# A nanobody against a HicB-like antitoxin

Target, a HicB-like antitoxin domain-containing protein from Rhodospirillales: MAARYYPAILEKSSTGFGVHFPDLDGCTSAGETMEQAAANAEEALALHLSGMRKDGDRIPEPTPLDQVRADPDVTEAARILVRADLPAGRCAST

Starting nanobody (VHH): DVQLQASGGGSVQAGGSLRLSCVASQNIPDSWFMGWYRQVPGSQRERVALIFGSRTLYAGSVEGRFTISRDNAKNSIYLQMNNLKPEDSAVYYCRAFSIGSYWGQGTQVTVSS

Modelled complex:
């Protein structure tokens, strides 16, 4: 197992907070509070990476948090690092 | 306002199988996460399986033995549990979340050696 930390962007919305990962297209989550959005982001990240590995996709390296470019269409509420533990090896499941 | 109803728990011998079901009171969009969690008294609730769209995630201790699936037409998710072990004994909860988070009532699974 190896830990990686992916940057995630929190954006405030009318109903809470949205989260997306600049390095991982389609990996999103949300929550009513920043803390819940962050906790849900851990679950979303783990699921997304698990799916990518099962599909044979290459896992992108995390962009360092201080190098994440701002998106002018997004009003950032916060930036966080989200931990993922990547499984060792590529054993076939049986 | 979303209500989840879990069922299918029970007692089984080690090596046996059970199938848990969780029915939602309304349609749950594919943009929501759904999953199964379990808790042994005195411990924190742990993630067992999670599904989002076509992607799934399993706890390492259940990988290869458990399968989560989703039937949108029935507003349901399932957990097929094969080759059960005594350490799988717990109360199992289903969950649906996006901005909000909703939990079902627990269903007890007991695996005797």
């Amino acid at each position: 197992m190896a830990a990686r930390y992916y940057p995630a962007i929190l954006e405030k919305s009318s109903t809470g907070f949205g989260v997306h990962f600049p390095d991982l297209d389609g990996c999103t989550s949300a929550g009513e509070t920043m803390e819940q959005a962050a906790a849900n982001a851990e679950e979303a990240l783990a699921l997304h990476l698990s799916g990518m590995r099962k599909d044979g996709d290459r896992i992108p390296e995390p962009t360092p948090l201080d190098q994440v470019r701002a998106d002018p269409d997004v009003t950032e509420a916060a930036r966080i690092l989200v931990r993922a533990d990547l499984p060792a090896g590529r054993c076939a499941s049986t | 306002d979303v209500q989840l109803q879990a069922s299918g728990g029970g007692s089984v011998q080690a090596g046996g199988s059970l199938r848990l079901s969780c029915v939602a009171s309304q349609n749950i969009p594919d943009s929501w996460f759904m999953g199964w969690y379990r808790q042994v008294p005195g411990s924190q609730r742990e993630r067992v399986a999670l599904i989002f769209g076509s992607r799934t995630l399993y706890a390492g201790s259940v990988e290869g033995r458990f399968t989560i699936s989703r039937d949108n037409a029935k507003n349901s998710i399932y957990l097929q549990m094969n080759n059960l072990k005594p350490e799988d004994s717990a109360v199992y909860y289903c969950r649906a979340f996006s901005i909000g988070s909703y939990w079902g009532q627990g269903t007890q699974v007991t695996v005797s050696s």

The site combines a helix, which carries target N40, E43, L47, K54 and D55, with a neighbouring strand and loops around target T15, A30 and E32. The binder's CDR2 lies along the helix, framework residues Y37 and R47 meet target E43, and CDR3 reaches across to the strand. Numbering is sequential along each chain and follows no antibody scheme.

However plausible they look, all structures and binding effects here are computed, not measured. Each design is compared with the parent sequence, meaning the best one so far.

## CDR3 at the strand and loops

In a word, the prediction for I99→F is worse, and by a wide margin. In CDR3, I99 rests against target T15, A30 and E32 and shares a backbone hydrogen bond with E32. The phenylalanine design has no reliable docked structure, so its contacts are unknown. The ring may be too large for this niche. I99 stays.

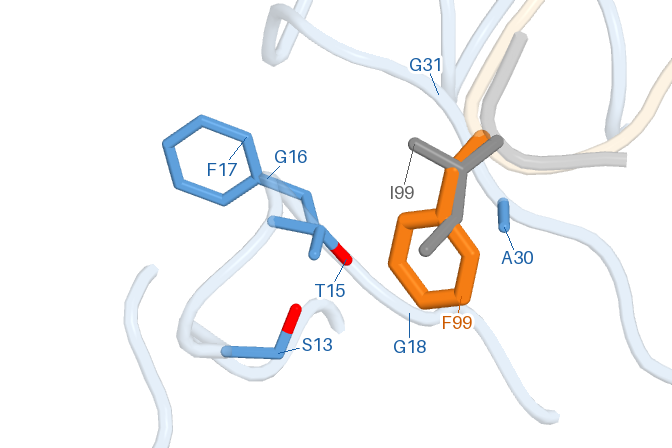
I99→F near target T15, A30 and G31, with the old side chain gray, the new one orange and target residues blue. In every panel, a dashed line is a polar contact in that particular model; the text counts only contacts that most of the models share.

Today's design is G100→Y. Predicted call: enhances binding. The CDR3 glycine only grazes target E32, whereas tyrosine lies against it, and binder I99 gains contact with target G16 and G31. A substantial side chain probably adds buried surface and helps seat the loop. Y100 enters the parent sequence.

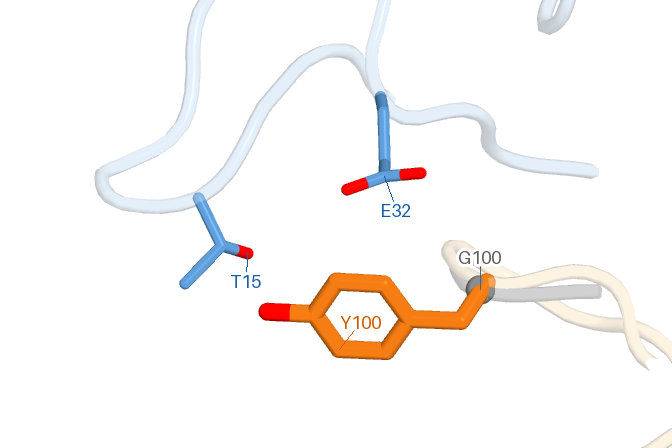
G100→Y with target T15 and E32.

Once S98→L is made, the modelled interaction is undermined. In CDR3, the backbone of S98 hydrogen-bonds to target N40. Leucine lacks that bond and leans on target A30, while binder I99 loses touch with target G16. Its bulk may nudge the loop out of place, and it is not kept.

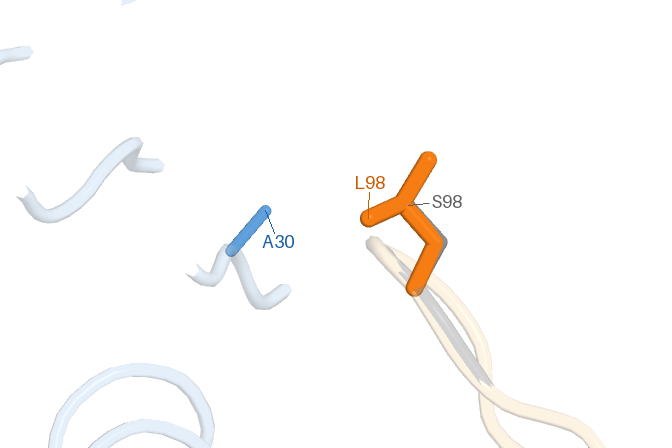
S98→L with target A30.

## CDR2 and CDR3 on either side of the helix

Applied to this binder, L57→M + Y58→E + R95→Y is predicted to be highly detrimental. In CDR2, L57 covers target A46, L47 and S50, and Y58 brushes target K54. In CDR3, R95 hydrogen-bonds to target N40 and forms a salt bridge with target E43. No dependable complex emerges for the variant. Losing the arginine's charge is a plausible cause, but the three effects cannot be separated. All are dropped.

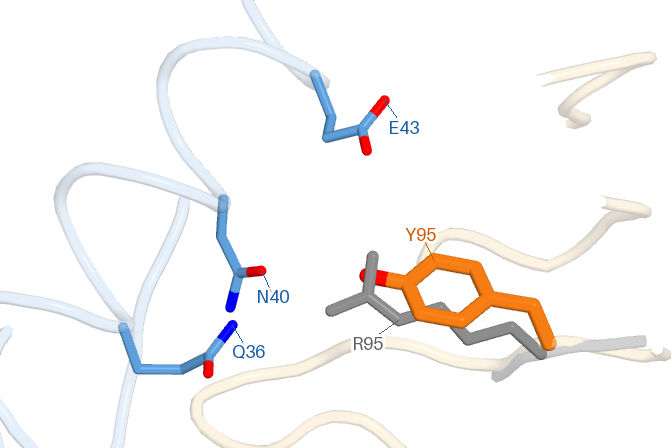
R95→Y with target Q36, N40 and E43, the variant overlaid on the earlier design's pose.

One word sums up the prediction for F52→R: better. The CDR2 phenylalanine contacts only target L47. Arginine keeps that contact here and adds hydrogen bonds to target T28, including its backbone. Its long stem and polar tip seem to suit a spot between a hydrophobic helix face and a polar strand. R52 is carried forward.

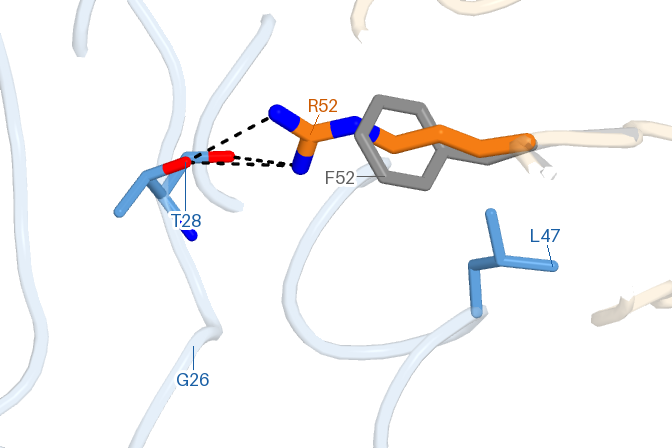
F52→R with target G26, T28 and L47.

Next comes S98→D. Predicted call: does essentially nothing to binding. Aspartate gives up the backbone hydrogen bond to target N40 and sits lightly against target A30, G31 and N40. That bond therefore looks dispensable, which points to size or hydrophobicity as leucine's problem at this position. The parent sequence keeps S98.

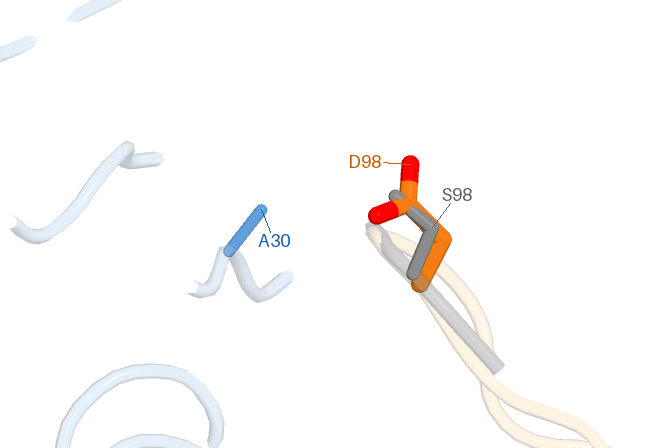
S98→D with target A30.

With I99→P in place, predicted binding weakens. Proline retains target T15 and A30 and the backbone bond with target E32, but no longer covers G31 or the body of E32. Binder S98 and Y100 pick up contacts. Farther off, binder Y37 and L50 stop pressing on target E43 and L47, respectively, and binder R95 loses its hydrogen bond to target N40. The rigid ring may reshape CDR3 at the expense of the helix contacts. Isoleucine remains.

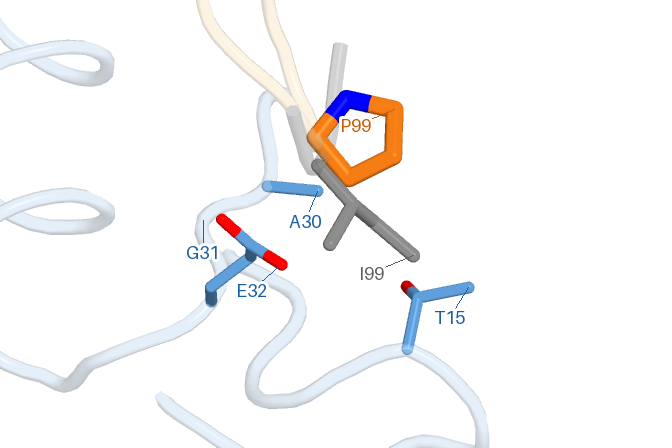
I99→P with target T15, A30, G31 and E32.

L50→Y + I51→V + Y100→E is expected to be very harmful to binding. In CDR2, L50 sits on target E43 and L47, and I51 skims target L47. Y100 lies on target E32. The variant cannot be placed on the target with any certainty. Tyrosine might crowd the helix, and glutamate might repel E32, but neither is tested alone. The set is discarded.

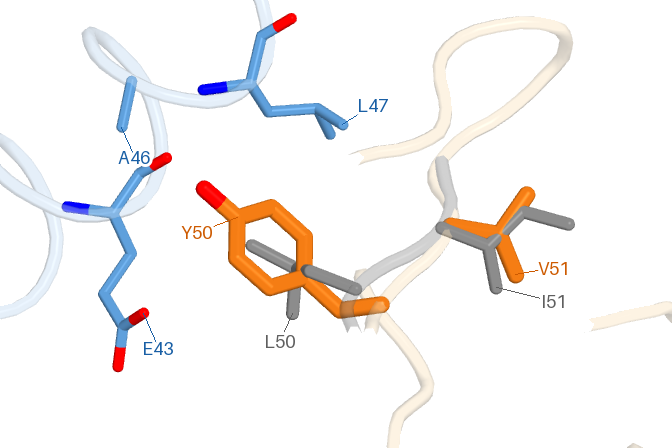
L50→Y + I51→V with target E43, A46 and L47, the variant overlaid on the earlier design's pose.

## Along the helix and out to the rim

For T56→L, the one-word prediction is worse. In CDR2, T56 hydrogen-bonds to target K54 and, through its backbone, to target S50. Leucine keeps only the S50 bond. Next door, binder R55 settles against target H48 but loses its salt bridge with target D55. A hydrophobic side chain may fit this charged end of the helix poorly. T56 is retained.

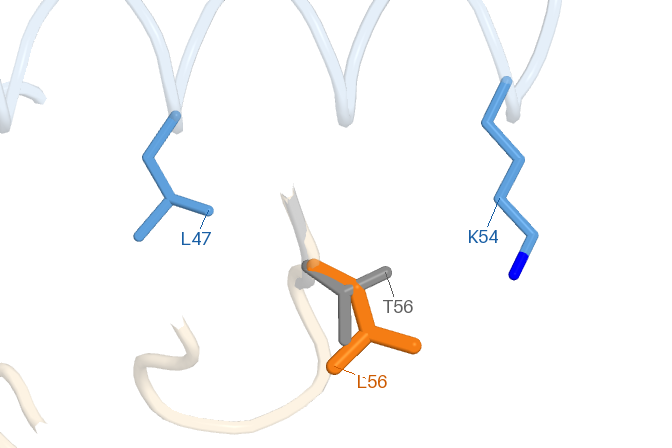
T56→L with target L47 and K54.

The next design is F97→T. Predicted call: sharply reduces binding. The CDR3 phenylalanine lies across target N40 and E43, and with threonine there is no trustworthy bound structure. A broad ring can cover even polar side chains, and threonine is probably too small to replace that surface. F97 stays.

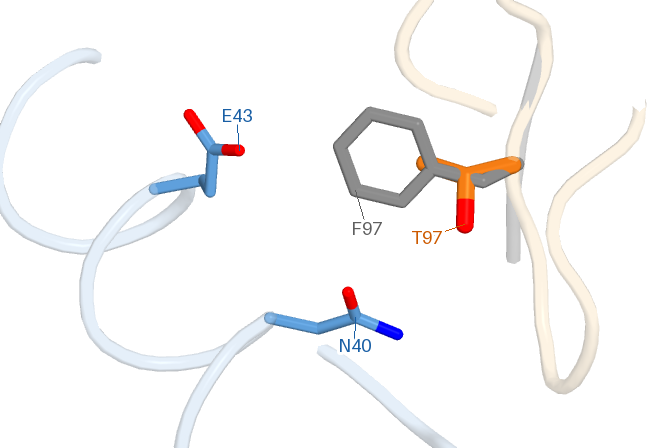
F97→T with target N40 and E43, the variant overlaid on the earlier design's pose.

After Y100→M, the computed interaction is preserved at about the level of the parent sequence. Methionine rests on target E32 just as tyrosine does. This suggests that the gain over glycine comes from having a sizeable side chain, with no special need for a ring or hydroxyl. Tyrosine remains.

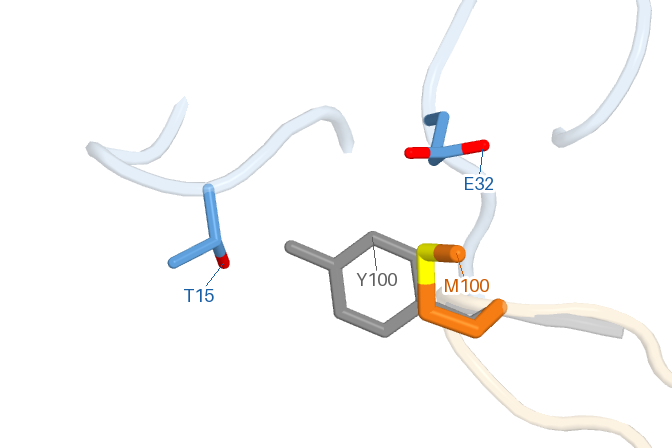
Y100→M with target T15 and E32.

In this binder, F33→I + R55→E + S98→T is predicted to be strongly detrimental. In CDR1, isoleucine keeps the contacts of F33 with target A44 and L47. In CDR2, R55 touches target L47 and G51, hydrogen-bonds to target H48 and pairs with target D55, whereas glutamate keeps only L47. T98 lacks the backbone bond to target N40.

The binder also shifts, and its R52 loses the bonds to target T28 while its Y37 no longer presses on target E43. Charge reversal beside target D55 is a likely contributor, though it is not isolated. None of the three is adopted.

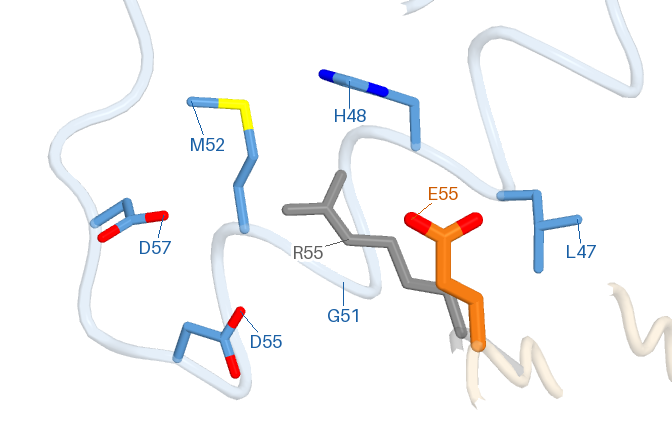
R55→E with target L47, H48, G51 and D55.

Summed up in a word, S101→E is predicted to be better. This CDR3 serine has no lasting contact with the target, and glutamate only brushes target Q36. Elsewhere, the binder's framework R47 gains a salt bridge with target E42. The effect may be indirect, since the slight local contact explains little. E101 joins the parent sequence.

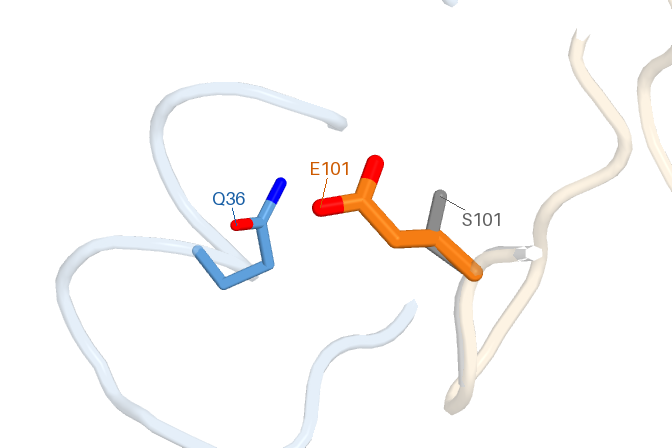
S101→E with target Q36.

## The surface around target L47

Now for L57→Y. Predicted call: greatly reduces binding. Tyrosine touches the same target residues as leucine, namely A46, L47 and S50. However, two salt bridges disappear, from binder R47 to target E42 and from binder R95 to target E43. The larger ring may alter how the binder sits on the helix. L57 is kept.

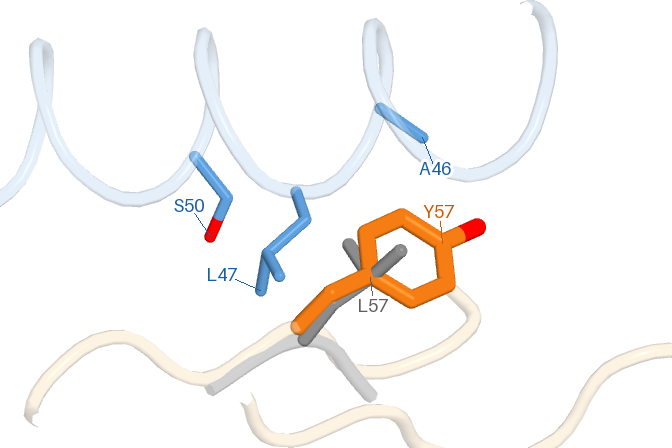
L57→Y with target A46, L47 and S50.

Once I51→T + T56→Q + S98→D is made, the modelled interaction is strengthened. T51 skims target L47 as isoleucine does. Q56 keeps the backbone hydrogen bonds to target S50 and K54 but lacks threonine's additional bond to K54. D98 again trades its bond to target N40 for light contacts, and binder F33 picks up target S29.

These contacts do not clearly explain the gain. S98→D alone is neutral in an earlier parent sequence, and the other two are not isolated. The extra K54 bond does appear optional, so polarity may matter more at binder position 56. All three substitutions are carried forward.

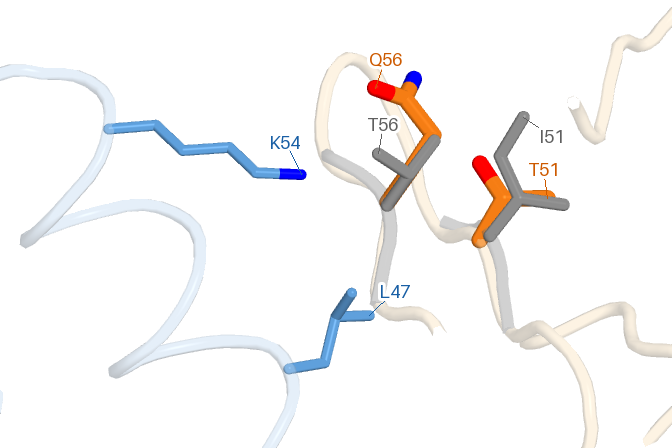
T56→Q + I51→T with target L47 and K54.

Applied here, L50→M is predicted to be severely detrimental. Methionine still meets target E43 and L47, and the only contact lost is between binder F33 and target S29. That hardly accounts for so large a drop, although leucine's branched shape may fit better than a flexible chain. L50 stays.

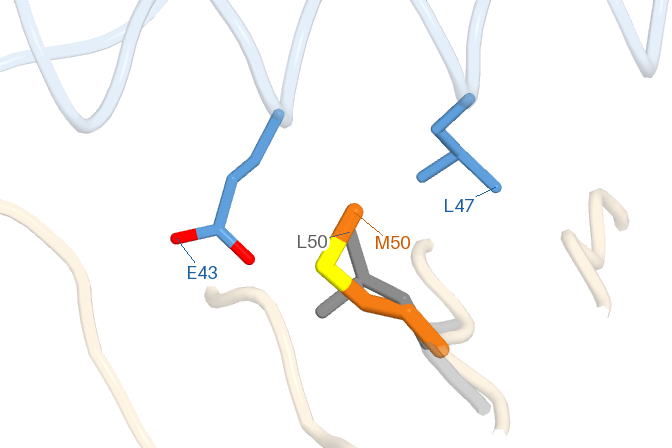
L50→M with target E43 and L47.

The short verdict predicted for F33→E is far worse. In CDR1, F33 nestles against target S29, A44 and L47, and the glutamate design yields no credible complex. Placing a negative charge on this largely hydrophobic patch, close to target E43, is probably costly. Phenylalanine remains.

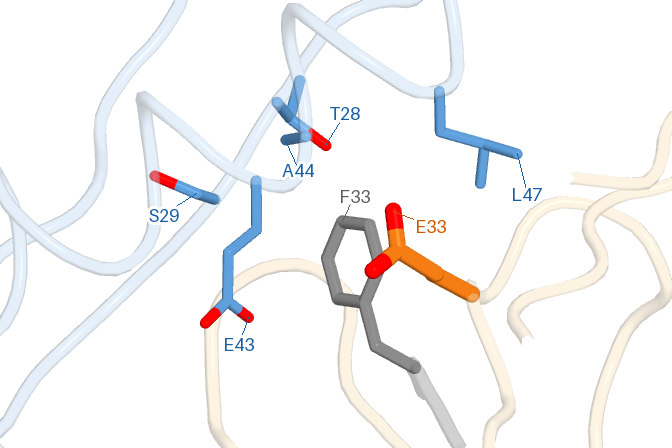
F33→E with target S29, E43, A44 and L47.

Today brings R52→P + R55→S + Y100→F. Predicted call: reduces binding drastically. In the parent sequence, R52 bonds to target T28, R55 engages target H48 and D55, and Y100 covers target E32. The variant's placement is too uncertain to assign contacts. Removing both CDR2 arginines seems a likelier cause than losing the hydroxyl at position 100, where methionine is tolerated, but the combination cannot settle this. It is set aside.

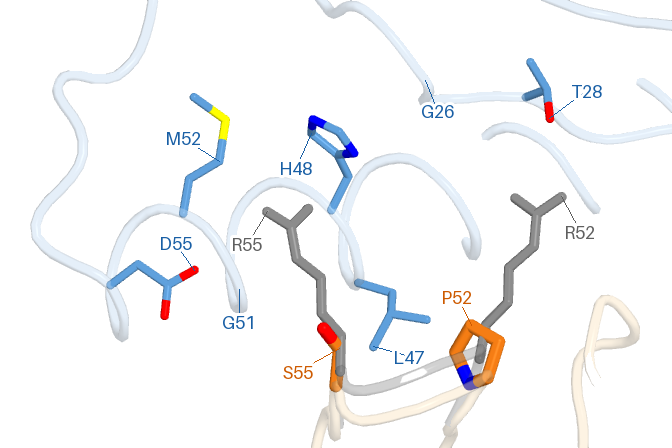
R55→S + R52→P with target T28, L47, H48 and D55, the variant overlaid on the earlier design's pose.

Once L57→S is made, the predicted interaction is badly undermined. Serine still touches target L47 but loses target A46, and binder Q56 loses its backbone bond to target K54. With tyrosine also faring poorly, this position seems to need a medium-sized hydrophobic side chain. L57 is retained.

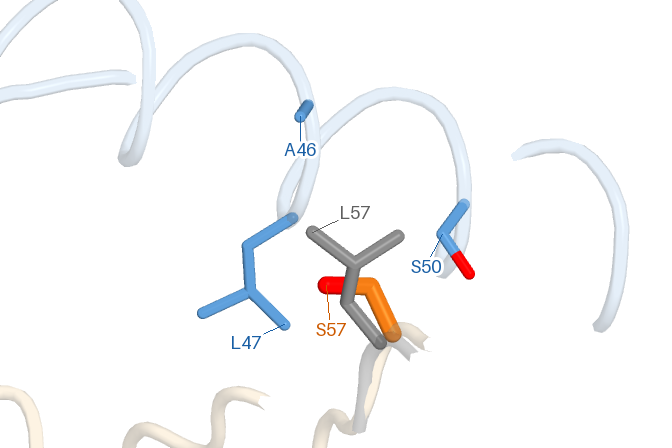
L57→S with target A46, L47 and S50.

## What the target wants from a binder

The best design overall carries I51→T + F52→R + T56→Q + S98→D + G100→Y + S101→E. Its predicted binding is far better than that of the starting nanobody, and its interface is modelled with confidence.

Final sequence: DVQLQASGGGSVQAGGSLRLSCVASQNIPDSWFMGWYRQVPGSQRERVALTRGSRQLYAGSVEGRFTISRDNAKNSIYLQMNNLKPEDSAVYYCRAFDIYEYWGQGTQVTVSS

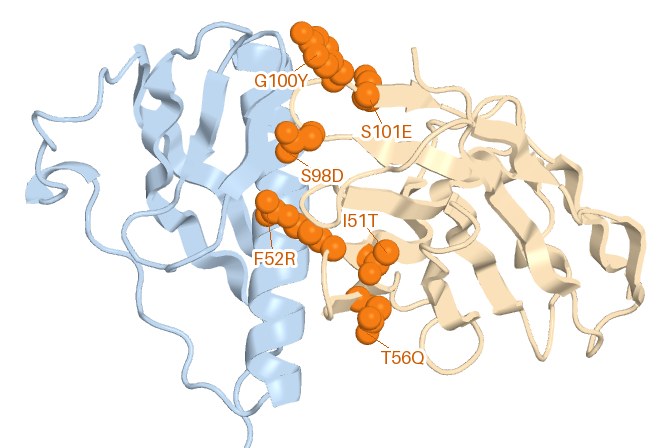
The whole final complex, with the target pale blue, the binder pale orange and side chains that differ from the start as orange spheres.

The predictions favor a closely fitted hydrophobic centre. Binder F33, L50 and L57 surround target L47, binder F97 covers target N40 and E43, and binder I99 fills the niche by target T15 and A30 while its backbone bonds to target E32. Every design that alters one of these five is predicted to bind less well, even with a change as mild as leucine to methionine.

Around that centre, the predictions favor arginines that reach polar partners. Binder R52 bonds to target T28, binder R55 to target H48 and D55, and binder R47 and R95 pair with target E43, which binder Y37 also hydrogen-bonds. Only R52 is supported by a single substitution. R55 and R95 change only in combinations, and Y37 and R47 are untested.

At the binder's rim, the preferences are for a sizeable residue such as tyrosine or methionine at 100, a polar one at 56, serine or aspartate at 98, and glutamate at 101. The predictions argue against leucine at 56 or 98, phenylalanine or proline at 99, a much larger or smaller residue at 57, a small one at 97, and negative charge at 33.